User: The target is flagellar protein FliT from Pseudoalteromonadaceae: MQARLEQIESTLSQLEKHVGELEIKESNSQLQKLLSDLKTIFSSEESISDSDKDALHTINSRIITLCNDLAELKEQKKRELSTIVKNKKKVGMYNQLK

The starting minibinder is: MSIKEKINAVEEQAILFLKTSGPSKKLKKKIEKLRKKIVKKLKKKFKKGEKEEEIIAQIAYVNALLLKLYSKDSDEEIEEIIEMLEEILEN

Co-folded model of the target and the binder:
């Protein structure tokens, strides 16, 4: 159990770094590893200590924070794309007047 | 945070995904139905006295699937993740 939780925490640290560096599309292998490790935990009959339960609660909170960060990133990209489209319309109008 | 509150947070994360992402209307409706069913199933497992660590791990797994959904742009990729969410309901 403890070794598996340490692996999950390492994977989350890499995912958090990818989100901070805006490289989320390159994180698919880490996401697959995270899913596999979590599925093993709820499918196994391994005993779990109180500190291991606390680690699972923290892991869940870290995943939620990553989701919130990605939701915010997607909203920012939508706003950036809207601005690019508006600017292309302005440039097109300018070129027509020349 | 209690287990019940963590189960409710799954619902909040799915709602946030639907507000912030642009999957097709068909897939949004499918995710909305799945969200309700998953939350209901996790609450039922908790009431039946399943091991707390298994429930927390299942909640984390659902949140990790939602995290993977945020990383995908195509309906095809999103549909694959929806199938994994549906597998949680089949027990």

Where do they meet?

Model: Binder helix 3 lies along a hydrophobic surface that includes target L31, L35, L38, F42 and I63, while helix 1 reaches target H57, N68 and A71. All structures and outcomes here are computed predictions, not measurements. Each variant mutates the best binder so far, called the reference.

User: Binder N63 hydrogen-bonds to target N60 and touches target I63, while binder S71 grazes target I24, K25 and L31. Would N63L+S71T bind better or worse?

Model: Better, by prediction, so it becomes the reference. L63 packs against target N60, I63 and I64, and T71 against target I24 and L31. Added nonpolar contact may outweigh the lost hydrogen bond, though neither mutation is tested alone.

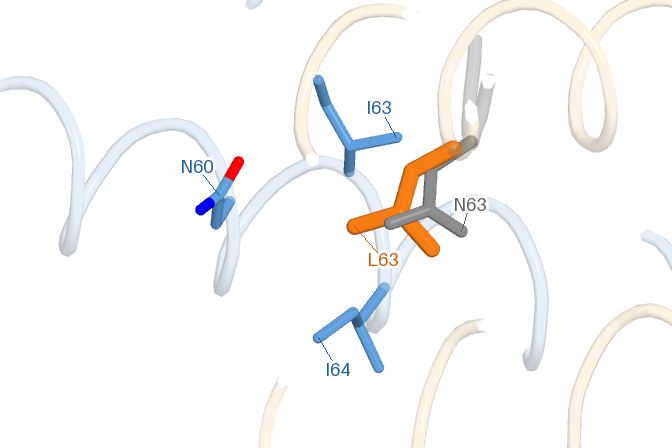
N63L beside target N60, I63 and I64, with the old side chain gray, the new orange and target residues blue. In every panel, a dashed line is a polar contact in that particular model; only those that persist from model to model count as bonds in the text.

User: Binder F17 has no stable contact, E52 forms a salt bridge with target K53, and A60 meets target L38 and N60. Could F17H+E52K+A60L weaken the interaction?

Model: Yes, a large loss is predicted, with no reliable placement of the binder. Lysine may repel target K53, and leucine may crowd the space alanine fits.

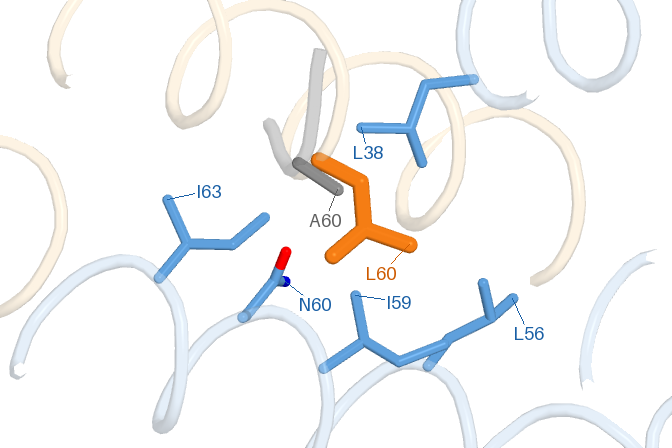
A60L overlaid on the reference pose, among target L38, L56, I59, N60 and I63.

User: Binder A9 touches target I64, E54 grazes target I48, and L65 rests on target L35. Which direction would binding move with A9R+E54K+L65F?

Model: Sharply downward, in the prediction. The binder shifts: R9 loses target I64, K54 hydrogen-bonds to the backbone of target S44, and F65 keeps target L35. Binder K6 also loses contacts with target H57. Arginine may be too bulky for its site.

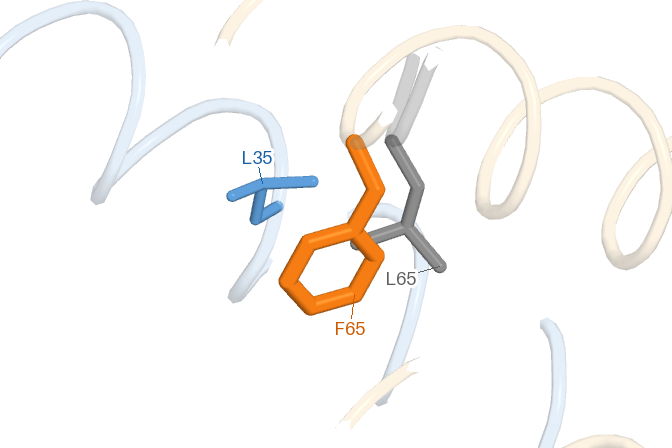
L65F beside target L35.

User: Binder L63 contacts target N60, I63 and I64, and binder A64 sits against target L34 and L35. Does L63Y+A64M hold the target more firmly?

Model: No, it is predicted to hold far less firmly, and no dependable complex emerges. Two larger side chains probably overfill the closely packed center.

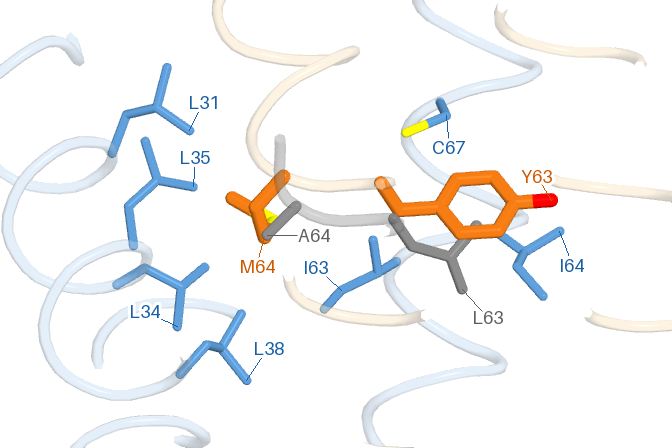
L63Y+A64M among target L31, L34, L35, L38, I63, I64 and C67.

User: Binder A9 leans on target I64. Will the target be bound less tightly after A9S?

Model: No, about equally tightly, as modelled. Serine only brushes target I64, so this small contact seems to matter little. The reference keeps A9.

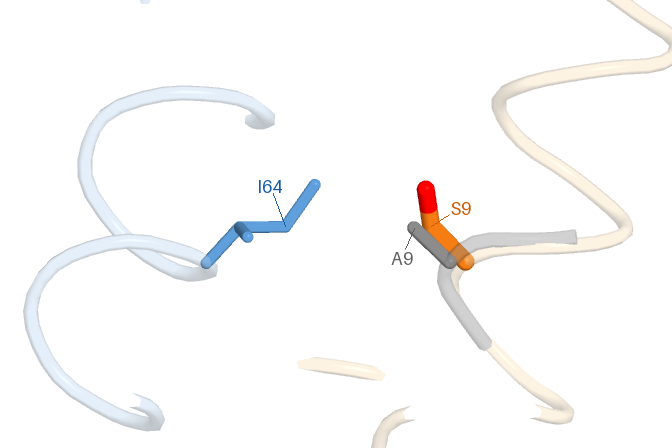
A9S beside target I64.

User: Binder I56 touches target K53, L56 and H57. What's the likely effect of I56L?

Model: A predicted gain, and it is carried forward. Leucine gives up target K53 but keeps the other two contacts and a backbone hydrogen bond to target N60, which binder I59 now also touches. Moving the branch away from the backbone may suit the helix and its packing.

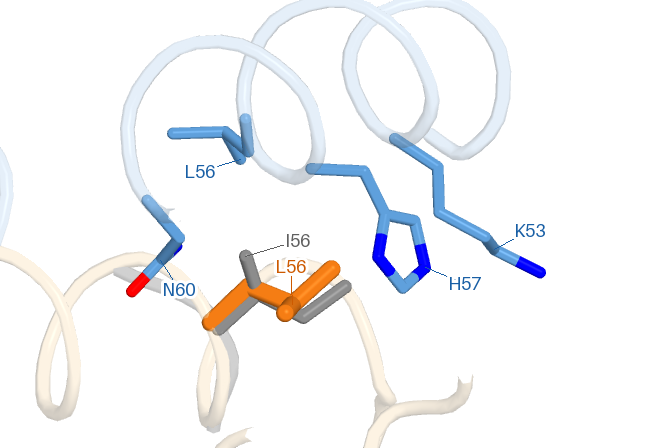
I56L among target K53, L56, H57 and N60.

User: Binder K6 hydrogen-bonds to target H57 and Q13 to target N68, while A57 skims target I41, I48 and L56. Would K6I+Q13L+A57N bind better or worse?

Model: Far worse, by prediction, with no trustworthy arrangement. Isoleucine and leucine cannot make those side-chain hydrogen bonds, and asparagine may fit poorly among nonpolar neighbors.

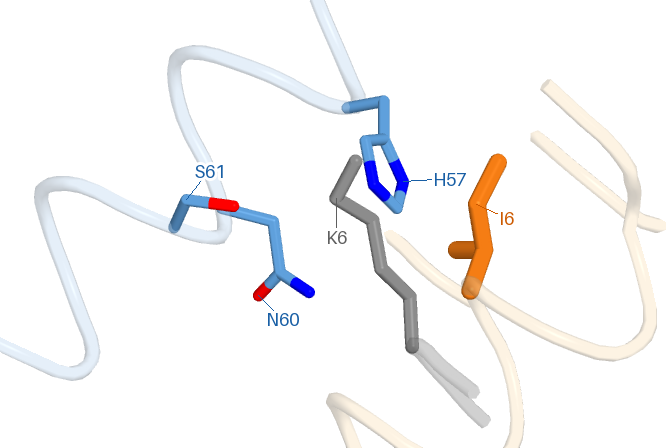
K6I near target H57, N60 and S61.

User: Binder A57 makes only glancing contact, Y61 lies on target L35, L38 and K39, and binder L63 meets target N60, I63 and I64. Could A57F+Y61W+L63I weaken the interaction?

Model: Yes, weakening is expected. F57 reaches target M1, I41, F42 and L56, but binder W61 scarcely meets tyrosine's partners, and binder I63 loses target N60. The new packing apparently fails to repay those losses.

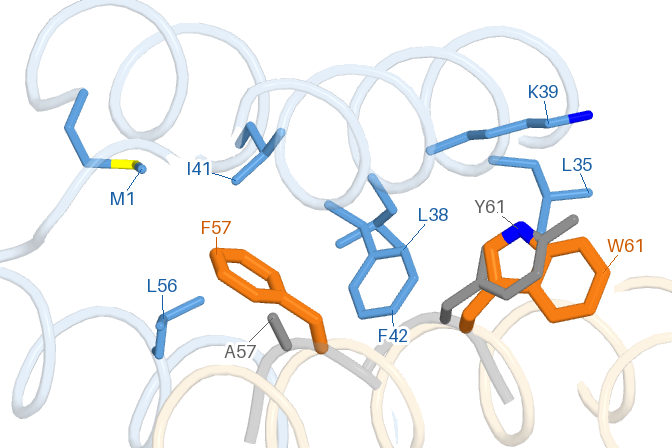
A57F+Y61W among target M1, L35, L38, K39, I41, F42 and L56.

User: Binder K19 grazes target E75, A57 is loosely engaged, and A64 abuts target L34 and L35. Where would K19D+A57Y+A64D move binding?

Model: Steeply downward, as computed. D19 has no lasting contact, Y57 reaches target M1, I41, I48 and L56, and binder D64 sits among target L34, L35 and L38. Burying its charge there is probably costly, despite a hydrogen bond to the target backbone.

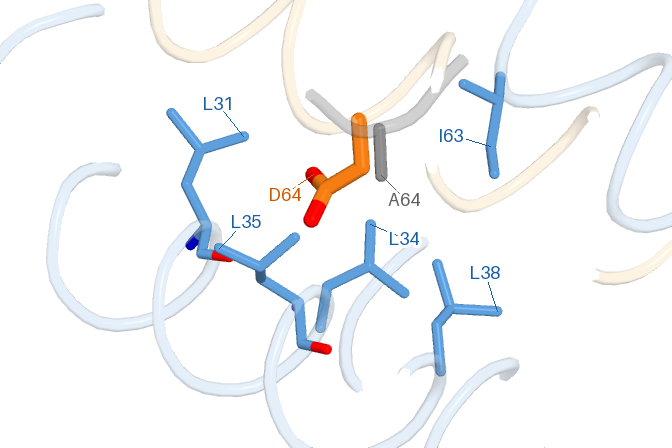
A64D among target L31, L34, L35, L38 and I63.

User: Binder K6 engages target H57 and N60, while binder L69 hardly reaches target K74. Does K6T+L69D give a firmer hold?

Model: No, a much weaker one is predicted, with the binder's position uncertain. Threonine may be too short to reach target H57, and aspartate may destabilize binder helix 3.

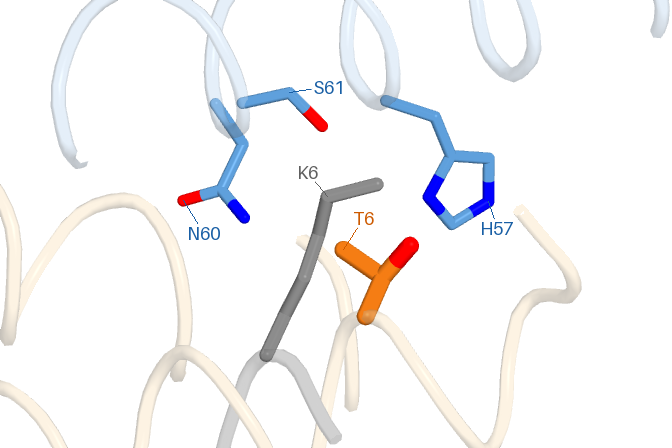
K6T near target H57, N60 and S61.

User: Binder Q13 contacts target C67 and N68, binder L16 touches target A71, and Q58 touches target F42. Will Q13L+L16S+Q58W loosen binding?

Model: No, predicted binding is similar, and the reference stays. L13 keeps target C67 without the bond to target N68, S16 grazes target A71, and W58 remains on target F42. The lost contacts may be dispensable, or tryptophan may compensate.

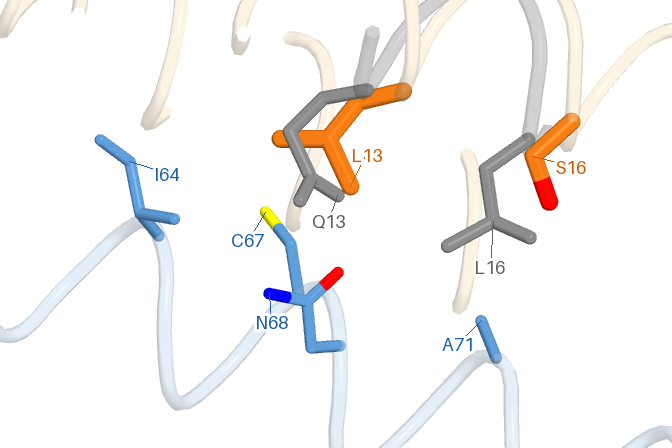
Q13L+L16S beside target I64, C67, N68 and A71.

User: Binder L16 meets target A71, E52 pairs with target K53, and L69 brushes target K74. What's the likely effect of L16S+E52K+L69Q?

Model: A large predicted loss, without a credible bound structure. L16S is tolerated in the previous combination, whereas both E52K variants fare badly. Charge repulsion is therefore plausible, though L69Q could contribute.

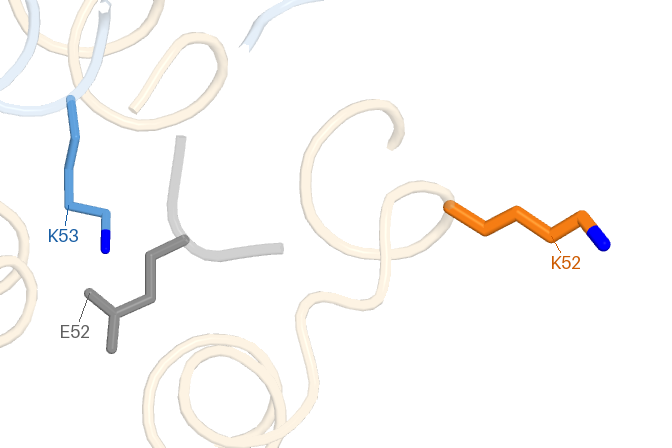
E52K overlaid on the reference pose, beside target K53.

User: Binder K6 bonds to target H57, T20 touches target E75, and K68 contacts target Q32 and L35. Would K6Y+T20I+K68E bind better or worse?

Model: Better, as modelled, and all three join the reference. Y6 preserves the hydrogen bonds to target H57 and adds packing on target I64. I20 meets target A71 and K74, its backbone bonding to target K78. E68 keeps lysine's partners and adds target L31. Broader packing with polar bonds retained may explain the gain, but no single mutation can claim it.

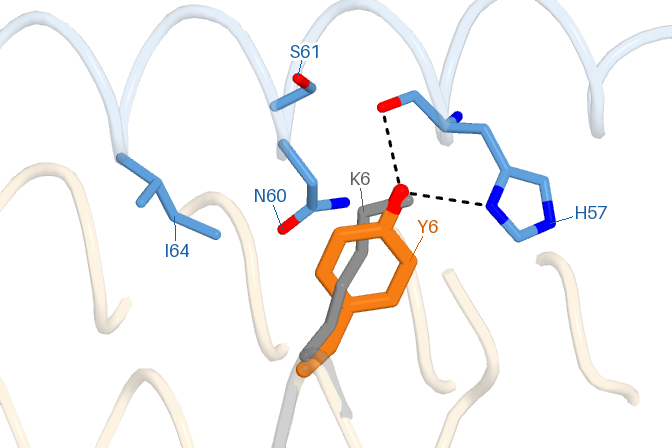
K6Y among target H57, N60, S61 and I64.

User: Binder I20 rests on target A71 and K74, and binder L63 on target I63 and I64. Could I20S+L63I weaken the interaction?

Model: Yes, that is the prediction. S20 has no stable contact, while binder I63 keeps both partners. Lost packing at position 20 is a likely cause, although binder A64 and Y70 also shed contacts.

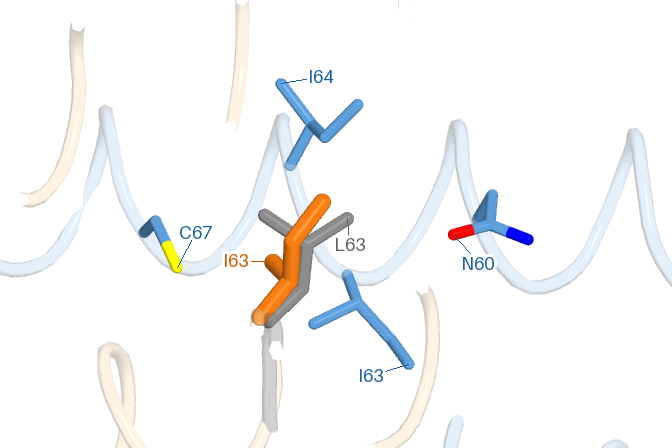
L63I beside target N60, I63, I64 and C67.

User: Binder L16 and I20 both touch target A71. If the reference acquires L16F+I20Q, which way would binding move?

Model: Downward, by prediction. F16 retains target A71, but Q20 merely skims target K74, again suggesting that position 20 prefers a nonpolar side chain.

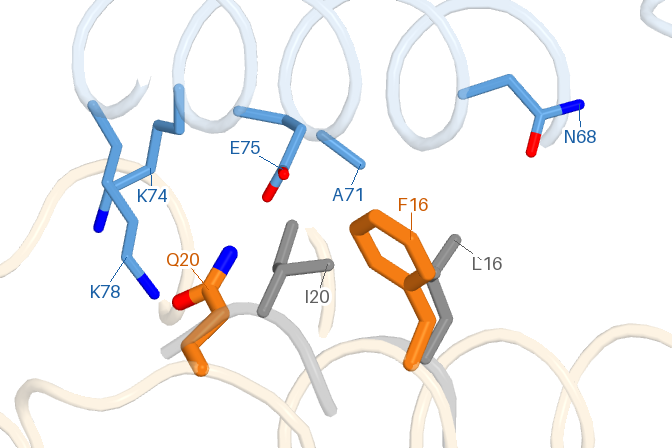
L16F+I20Q near target N68, A71, K74, E75 and K78.

User: Binder E54 brushes target I48, and Q58 lies against target F42. Does E54I+Q58Y leave the target bound more firmly?

Model: No, about as firmly in the model, so neither is kept. Both new side chains pack against target F42, but binder E52 loses its salt bridge to target K53. These changes may cancel.

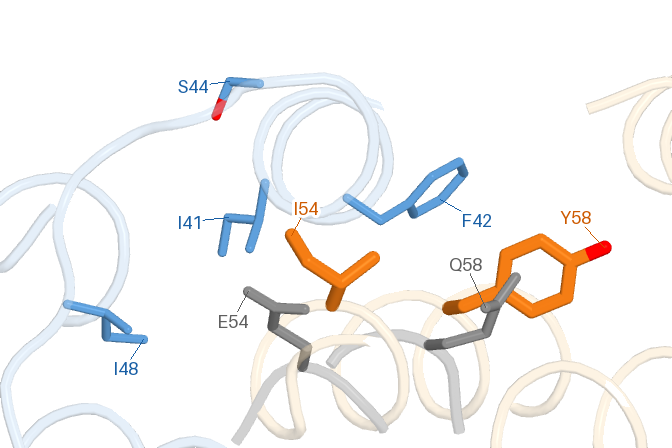
E54I+Q58Y near target I41, F42, S44 and I48.

User: Binder A60 touches target L38, L63 meets target I63 and I64, and binder Y70 covers target C67, L70 and A71. Will binding be less tight after A60L+L63D+Y70F?

Model: Yes, much less tight, as computed. L60 contacts target L38, L56, I59 and N60, while binder D63 trades its hydrophobic packing for a hydrogen bond to target N60. F70 keeps tyrosine's partners, so charge at 63 or crowding at 60 seems the likelier cause.

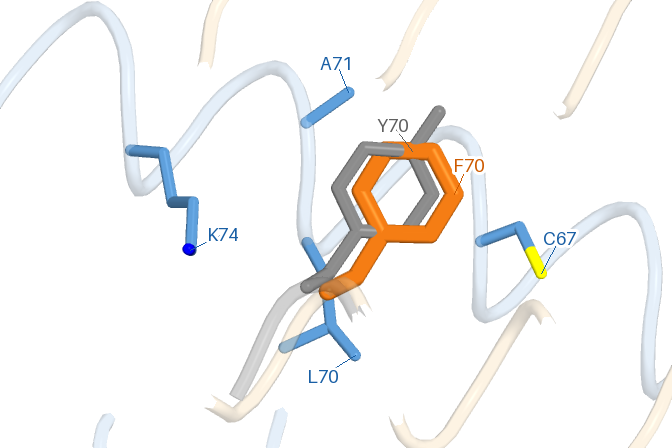
Y70F beside target C67, L70, A71 and K74.

User: Binder I20 contacts target A71, K74 and K78. What's the likely effect of I20V?

Model: No real change is predicted, and I20 stays. Valine loses the backbone bond to target K78 but still packs against target A71 and K74, which appears sufficient.

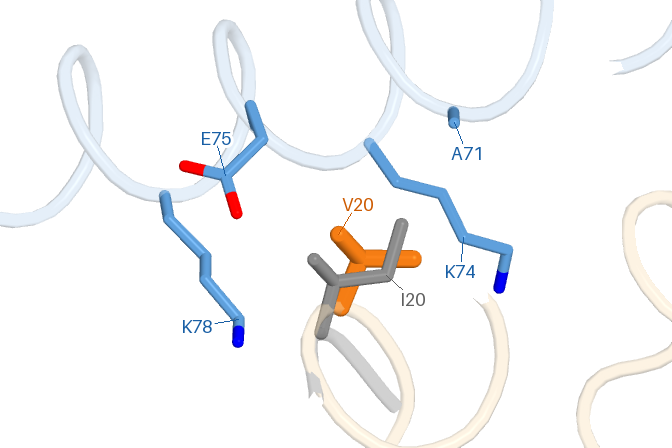
I20V near target A71, K74, E75 and K78.

User: Which design comes out best?

Model: The one carrying K6Y+T20I+I56L+N63L+K68E+S71T, with a confidently modelled interface and far better predicted binding than the start: MSIKEYINAVEEQAILFLKISGPSKKLKKKIEKLRKKIVKKLKKKFKKGEKEEEILAQIAYVLALLLELYTKDSDEEIEEIIEMLEEILEN

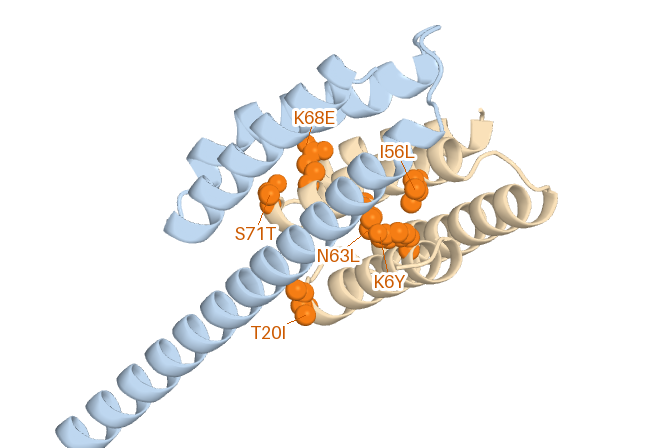
The final complex, with the target pale blue, the binder pale orange and mutated side chains as orange spheres.

User: What does this target want from a binder?

Model: The predictions favor a closely fitted hydrophobic face on binder helix 3: leucines at 56 and 63, with small alanines at 60 and 64. Binder Y61, L65, L67 and Y70 extend that face. On helix 1, they favor a residue at 6 able to hydrogen-bond to target H57, such as tyrosine, and isoleucine or valine at 20. Glutamate at binder 52 complements target K53.

They argue against extra bulk at binder 60, 63 and 64, negative charge at 63 or 64, lysine at 52, and short side chains at 6 or polar ones at 20. These warnings are inferences, since each comes from variants with several mutations.